# Minibinder variants against HypC

The target was hydrogenase isoenzymes formation protein HypC from Betaproteobacteria.

Target sequence: MCIGMPMQVTAVEPGHALCEGRGERRRVTTALVGEVAPGDWLLVFLGDARERIDAERASEVNAALDLVLDAMQGQGADGEAGFELPSRMSAEQLRQLAHG

Starting binder: SSEEVERILSFLARQMRRYDVNSPEGRRKLIRGIIREGSEEIKEAAVKIFETFAGNPRLLEILMSLILQ

Predicted starting complex, target first:
Amino acid sequence: MCIGMPMQVTAVEPGHALCEGRGERRRVTTALVGEVAPGDWLLVFLGDARERIDAERASEVNAALDLVLDAMQGQGADGEAGFELPSRMSAEQLRQLAHG
Amino acid sequence: SSEEVERILSFLARQMRRYDVNSPEGRRKLIRGIIREGSEEIKEAAVKIFETFAGNPRLLEILMSLILQ
Repeated sequence: MCIGMPMQVTAVEPGHALCEGRGERRRVTTALVGEVAPGDWLLVFLGDARERIDAERASEVNAALDLVLDAMQGQGADGEAGFELPSRMSAEQLRQLAHG
Repeated sequence: SSEEVERILSFLARQMRRYDVNSPEGRRKLIRGIIREGSEEIKEAAVKIFETFAGNPRLLEILMSLILQ
């Protein structure tokens, strides 16, 4: 399974781009997104850029990835994503749904 | 770890493909599926992740864009 990762283009090659994001560097194919330029943000799945995104979207996706990591570590879901989280079900409500 | 993240999100993606996450009934069925089919190691994390994202249409859309292809 691949997870979408926001990455910023640092250099361009024919059919590929060198990108950085979340502490990683990748050489990614760009056939699905077309021409890119340094500074562009891309949503990357493994070695393929699949969507051109803007910086705000990259920030949102990165915040969502942080929430996933926080949930796995048992840390609070207090909305550290940089935007307000509306609500969530309690553990009791979840158990009710599972039995329901 | 990176492998654990991938296992949990892969399991969650499979559940999200089976049910209508945009309806209350679909979300209930999905949570039941996670609890019924998830291993002890996986199900608690998968429920927490889905609960966090499903309560907000914007967050749910972002989760879907991250893990569904």

All structures and binding outcomes described here were predicted by computation, and none was measured.

## Variant 1

With serine 10 to valine and arginine 28 to lysine included, the binder was predicted to track the starting sequence closely. Val10 still touched the target's Met1, while Lys28 lost the target's Leu97 at little apparent cost. The parent sequence, replaced only when a variant beat it, stayed unchanged.

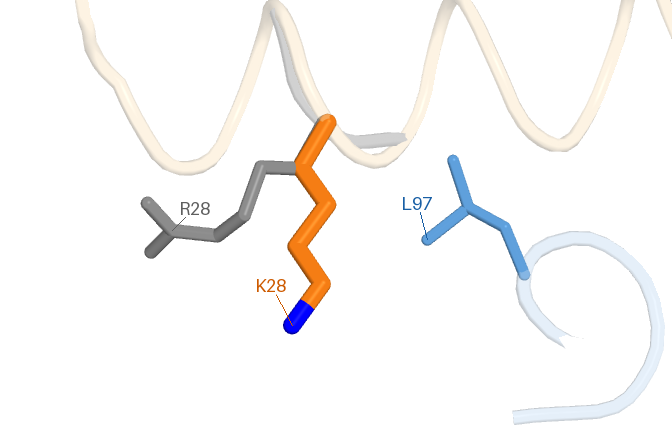
Arginine 28 (gray) to lysine (orange), with target Leu97 (blue). Each close-up shows one of several predicted models, with close polar atoms joined by dashes; the description keeps to bonds found in a majority of the models.

## Variant 2

Leucine 9 to alanine, arginine 32 to histidine and isoleucine 62 to methionine made a far worse predicted binder than the parent sequence. The original residues had touched the target's Ile3, Val68, Ala98, Glu60 and Val61. Shortening Leu9 plausibly removed hydrophobic packing, but no reliable complex emerged to check this.

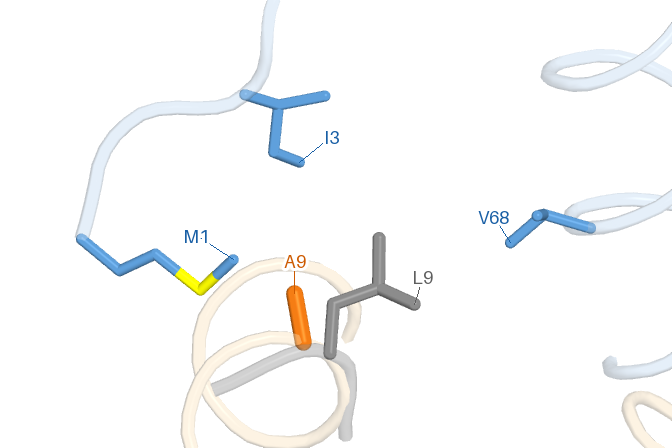
Leucine 9 to alanine, overlaid on the parent's pose, with target Met1, Ile3 and Val68.

## Variant 3

The glutamate 6 to valine variant was expected to bind about as well as the parent sequence. Glu6 had only grazed the target's Met1 and Ile3. Valine settled against Ile3, without evident benefit.

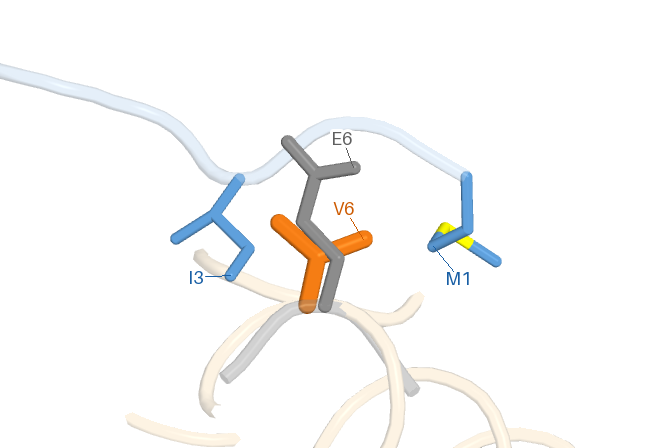
Glutamate 6 to valine, with target Met1 and Ile3.

## Variant 4

Carrying glutamate 51 to tryptophan, isoleucine 67 to tyrosine and glutamine 69 to tryptophan, the binder was predicted to underperform the parent sequence. Glu51 had hydrogen-bonded to the target's Met89 backbone, and Gln69 had rested on its Phe45. The bulky aromatics may have fitted poorly, though the binder's placement was uncertain.

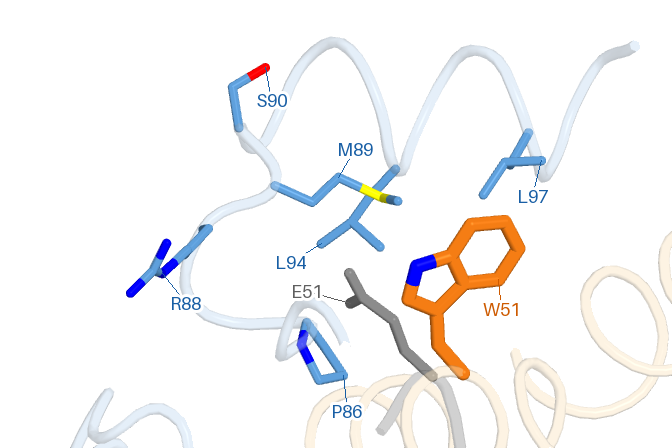
Glutamate 51 to tryptophan, with target Met89, Leu94 and nearby residues.

## Variant 5

Against HypC, isoleucine 49 to valine with isoleucine 67 to tyrosine gave a worse modelled binder than the parent sequence. Ile49 had packed against the target's Val68, and Ile67 had brushed its Met1. Without a dependable structure, neither change could be singled out.

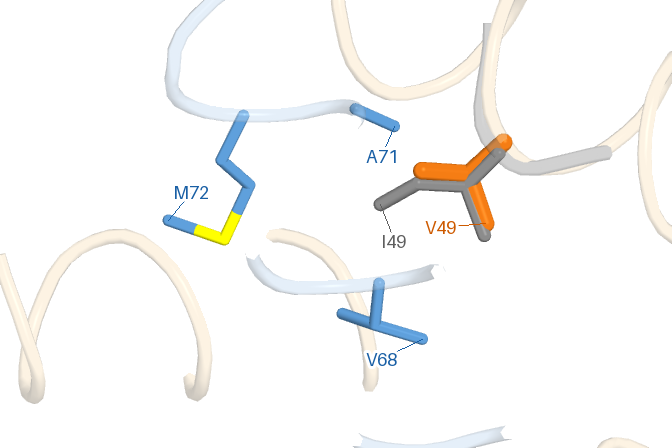
Isoleucine 49 to valine, overlaid on the parent's pose, with target Val68, Ala71 and Met72.

## Variant 6

Arginine 32 to glutamate, glutamate 51 to proline and leucine 59 to isoleucine were together expected to weaken binding. The original residues had reached the target's C-terminal stretch, including Leu85, Met89 and Ala98. Proline may have distorted the binder's third helix, but the new contacts remained unresolved.

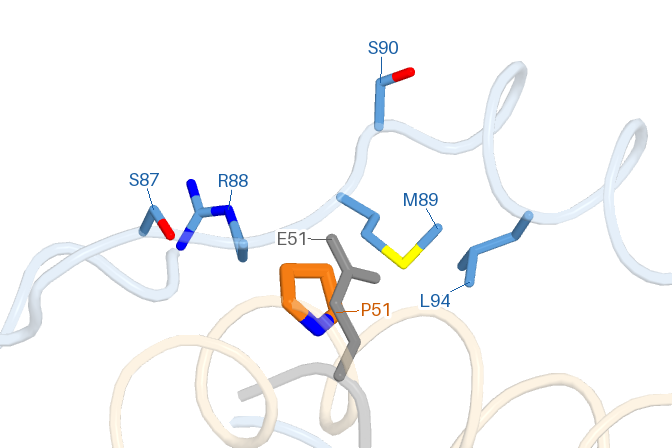
Glutamate 51 to proline, overlaid on the parent's pose, with target Ser87 through Ser90 and Leu94.

## Variant 7

With isoleucine 8 to tryptophan, isoleucine 31 to threonine and phenylalanine 53 to tryptophan, the binder was predicted to trail the parent sequence. Ile8 had met the target's Met72, and Phe53 its Ala64, Leu67 and Val68. Larger rings might have crowded that helix, although no trustworthy pose was obtained.

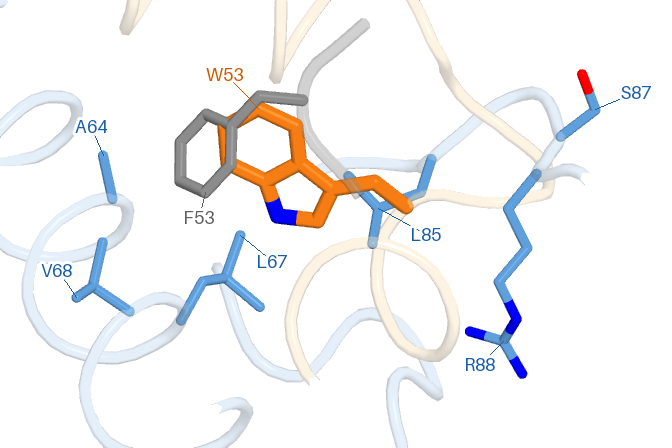
Phenylalanine 53 to tryptophan, overlaid on the parent's pose, with target residues including Ala64, Leu67 and Val68.

## Variant 8

Glutamate 61 to glutamine with isoleucine 62 to glutamine made about as good a predicted binder as the parent sequence. A salt bridge to the target's Arg57 and packing on its Glu60 and Val61 disappeared. The binder shifted, and its Ser2 hydrogen-bonded to the target's Glu24 and Arg26, perhaps compensating.

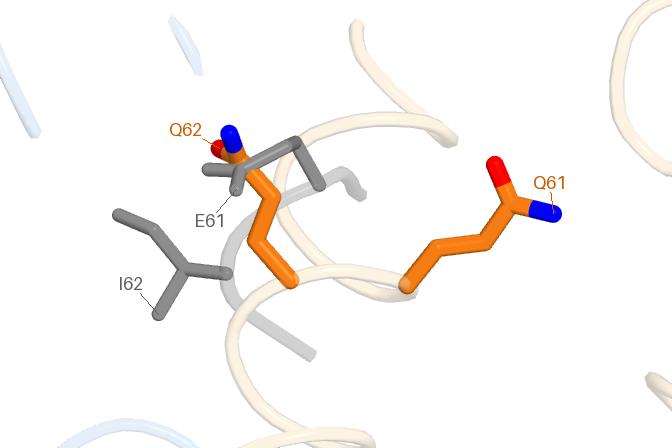
Glutamate 61 to glutamine and isoleucine 62 to glutamine.

## Variant 9

The lysine 48 to arginine variant was expected to bind more tightly than the parent sequence. Lysine had skimmed the target's Ala71 and Gly74. Arginine packed against both and hydrogen-bonded to the target backbone at Ala71 and Met72, probably because its broad guanidinium group suited the exposed carbonyls at a helix end. The change was carried forward.

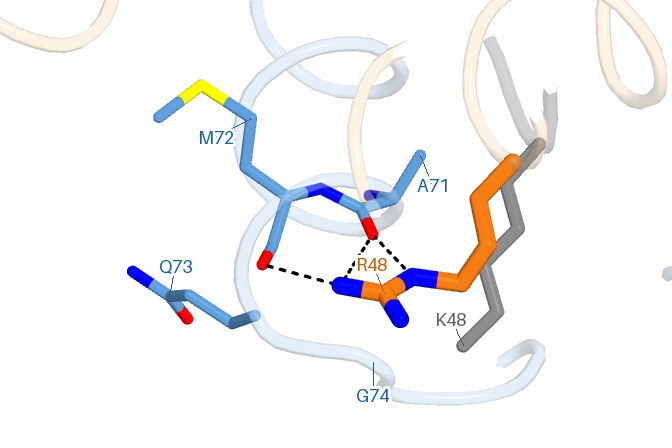
Lysine 48 to arginine, with target Ala71 through Gly74.

## Variant 10

Once serine 10 to alanine and isoleucine 62 to tyrosine were included, the binder was predicted to fall far behind the parent sequence. It moved, with position 10 leaving the target's Met1 and position 62 leaving its Glu60, Val61 and Ala64. Tyrosine may have been too bulky, though a similar shift in variant 8 had been tolerated.

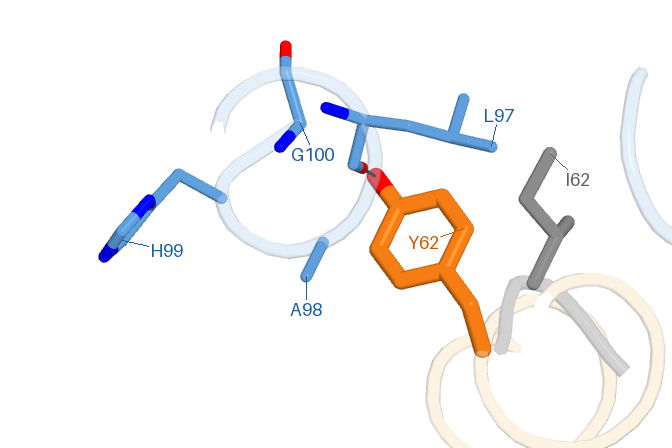
Isoleucine 62 to tyrosine, with target Leu97 through Gly100.

## Variant 11

For this target, phenylalanine 53 to valine with serine 65 to aspartate gave a far worse computed binder than the parent sequence. Phe53 had covered a hydrophobic patch, and Ser65 had hydrogen-bonded to the target's Arg57. Valine may have underfilled the patch, but the complex could not be modelled reliably.

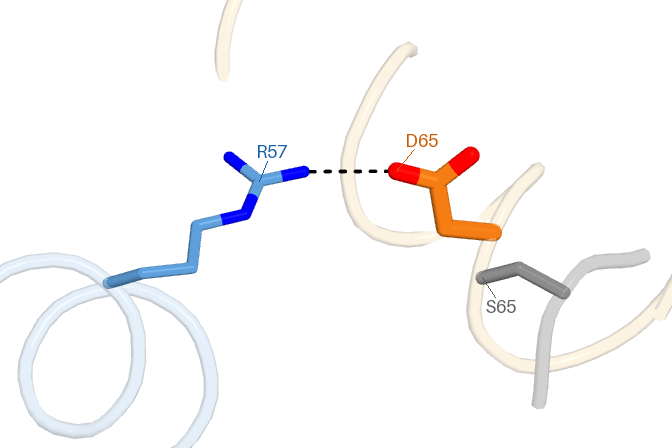
Serine 65 to aspartate, with target Arg57.

## Variant 12

The variant with glutamate 44 to arginine and valine 47 to leucine was expected to bind more tightly than the parent sequence. Neither old residue had held a steady contact. Arg44 hydrogen-bonded to the target backbone at Ser87 and Met89, while Leu47 lay against the target's Pro86 and Ser87. The longer side chains apparently bridged a gap, and both were kept.

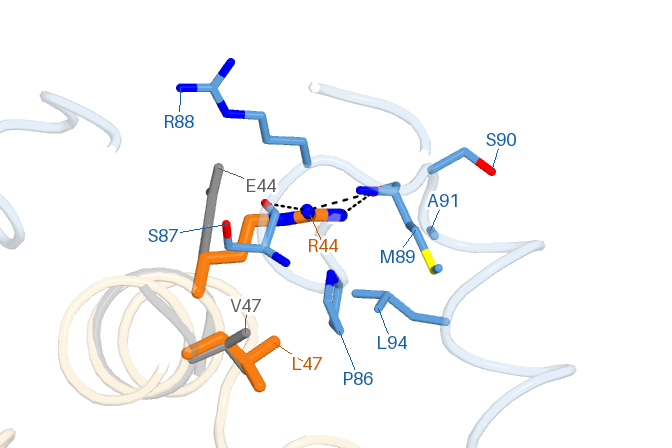
Glutamate 44 to arginine and valine 47 to leucine, with target Pro86 through Ala91 and Leu94.

## Variant 13

With lysine 43 to methionine, the binder was predicted to stay level with the parent sequence. Methionine packed against the target's Leu94, which lysine had scarcely reached, but the added contact brought no clear advantage and the change was dropped.

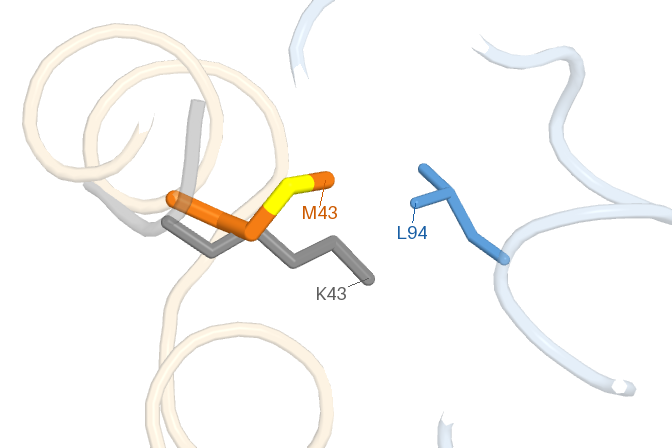
Lysine 43 to methionine, with target Leu94.

## Variant 14

Isoleucine 8 to valine, arginine 32 to glutamate and glutamate 61 to serine made a worse predicted binder than the parent sequence. Val8 still touched the target's Met72, but the binder shifted, and positions 32 and 61 lost the target's Ala98 and Arg57, respectively. Glutamate may have been ill suited to the carbonyl-rich helix end around Ala98.

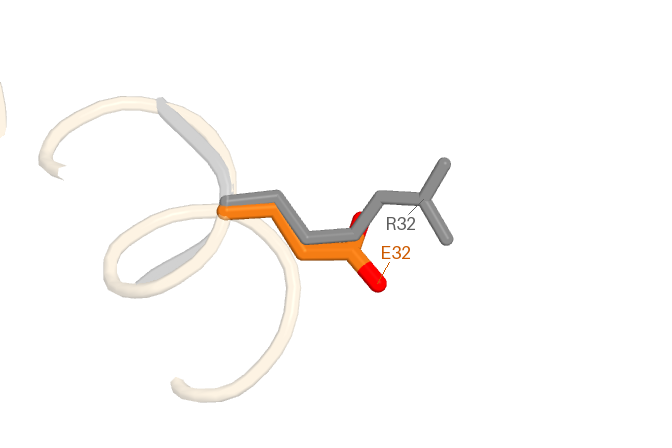
Arginine 32 to glutamate.

## Variant 15

The isoleucine 35 to glutamine variant was expected to bind less tightly than the parent sequence. Ile35 had nestled against the target's Leu94, Leu97 and Ala98. Glutamine held none of them, and the binder's Arg32 and Arg36 also left Ala98 as the pose changed. This patch seemed to need a nonpolar partner.

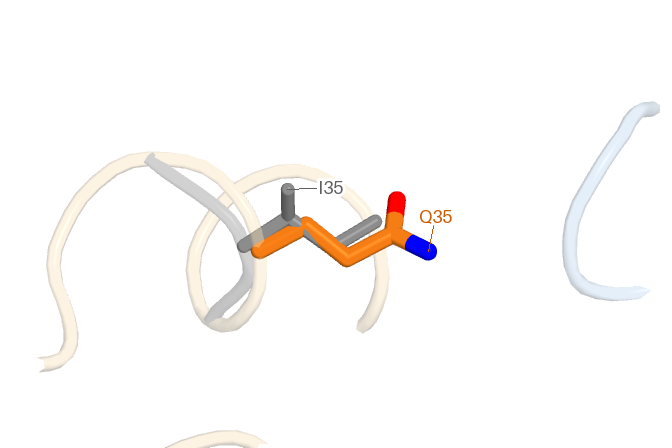
Isoleucine 35 to glutamine.

## Variant 16

With alanine 13 to glycine, asparagine 22 to threonine and leucine 66 to isoleucine, the binder was predicted to outbind the parent sequence. Ile66 kept leucine's backbone hydrogen bond to the target's Gly4 and its packing on Gly4, Val61 and Leu65. Gly13 and Thr22 had no lasting target contact, leaving the gain unexplained. All three were retained.

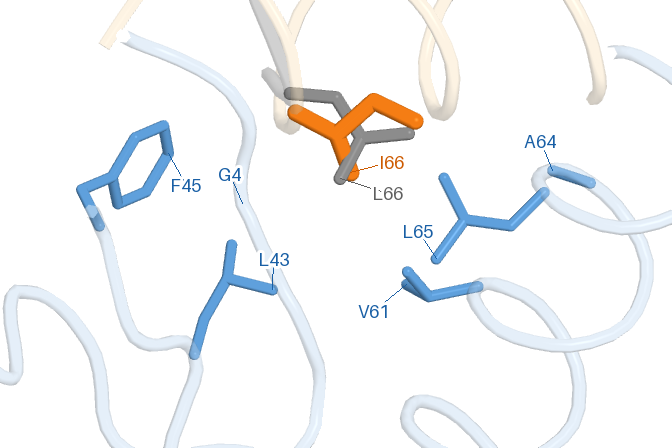
Leucine 66 to isoleucine, with target residues including Gly4, Val61 and Leu65.

## Variant 17

Against HypC, glutamate 6 to arginine gave about as good a modelled binder as the parent sequence and was not kept. Both side chains leaned on the target's Ile3, suggesting that charge mattered little here.

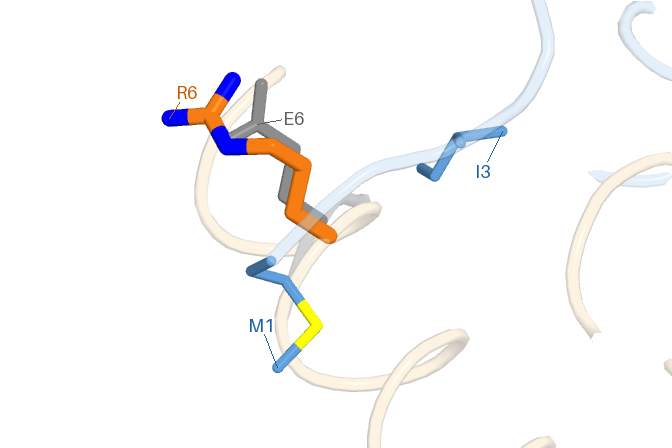
Glutamate 6 to arginine, with target Met1 and Ile3.

## Variant 18

Isoleucine 8 to valine and glycine 13 to alanine were together expected to tighten binding. Val8 stayed on the target's Met72, while the binder's Ala45 and Thr52 gained contacts with the target's Met72 and Leu67, respectively. The restored Ala13 made no steady contact but may have stabilized the binder's first helix. Both changes were kept.

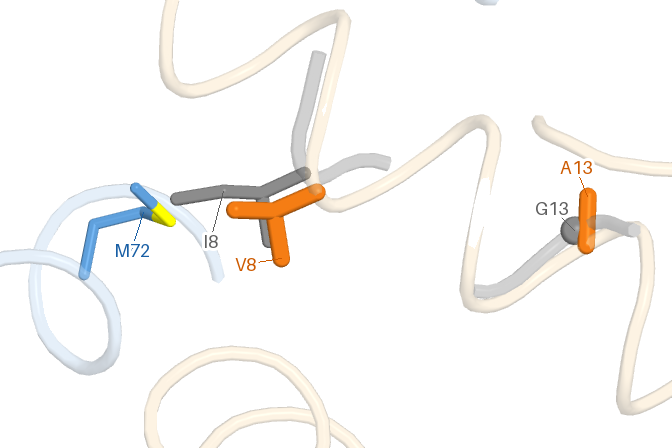
Isoleucine 8 to valine and glycine 13 to alanine, with target Met72.

## What the predictions favored

Variant 18 was the best overall, with a confidently modelled interface and far better predicted binding than the start.

Final binder: SSEEVERVLSFLARQMRRYDVTSPEGRRKLIRGIIREGSEEIKRAALRIFETFAGNPRLLEILMSIILQ

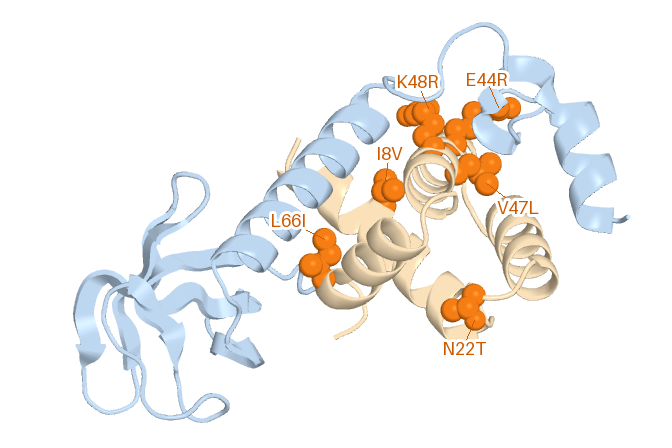
The final complex, with the target pale blue, the binder pale orange and side chains differing from the start as orange spheres.

The predictions favored hydrophobic binder residues along the target helix from Val61 to Met72, notably Leu9, Ile49, Phe53 and Ile66, although none was changed alone. The target's C-terminal stretch suited nonpolar partners too: Leu47 against Pro86, and especially Ile35 against Leu94, Leu97 and Ala98. Around this packing, binder arginines 32, 36, 44 and 48 hydrogen-bonded to the target backbone, with the most direct evidence of benefit at 48. Binder positions 6 and 43 tolerated both charged and nonpolar side chains.

The clearest change to avoid was polar glutamine at binder position 35. Glutamate at 32, proline at 51, smaller residues at 9, 49 or 53, and new bulky aromatics at the interface were also disfavored, though each was tested only alongside other changes.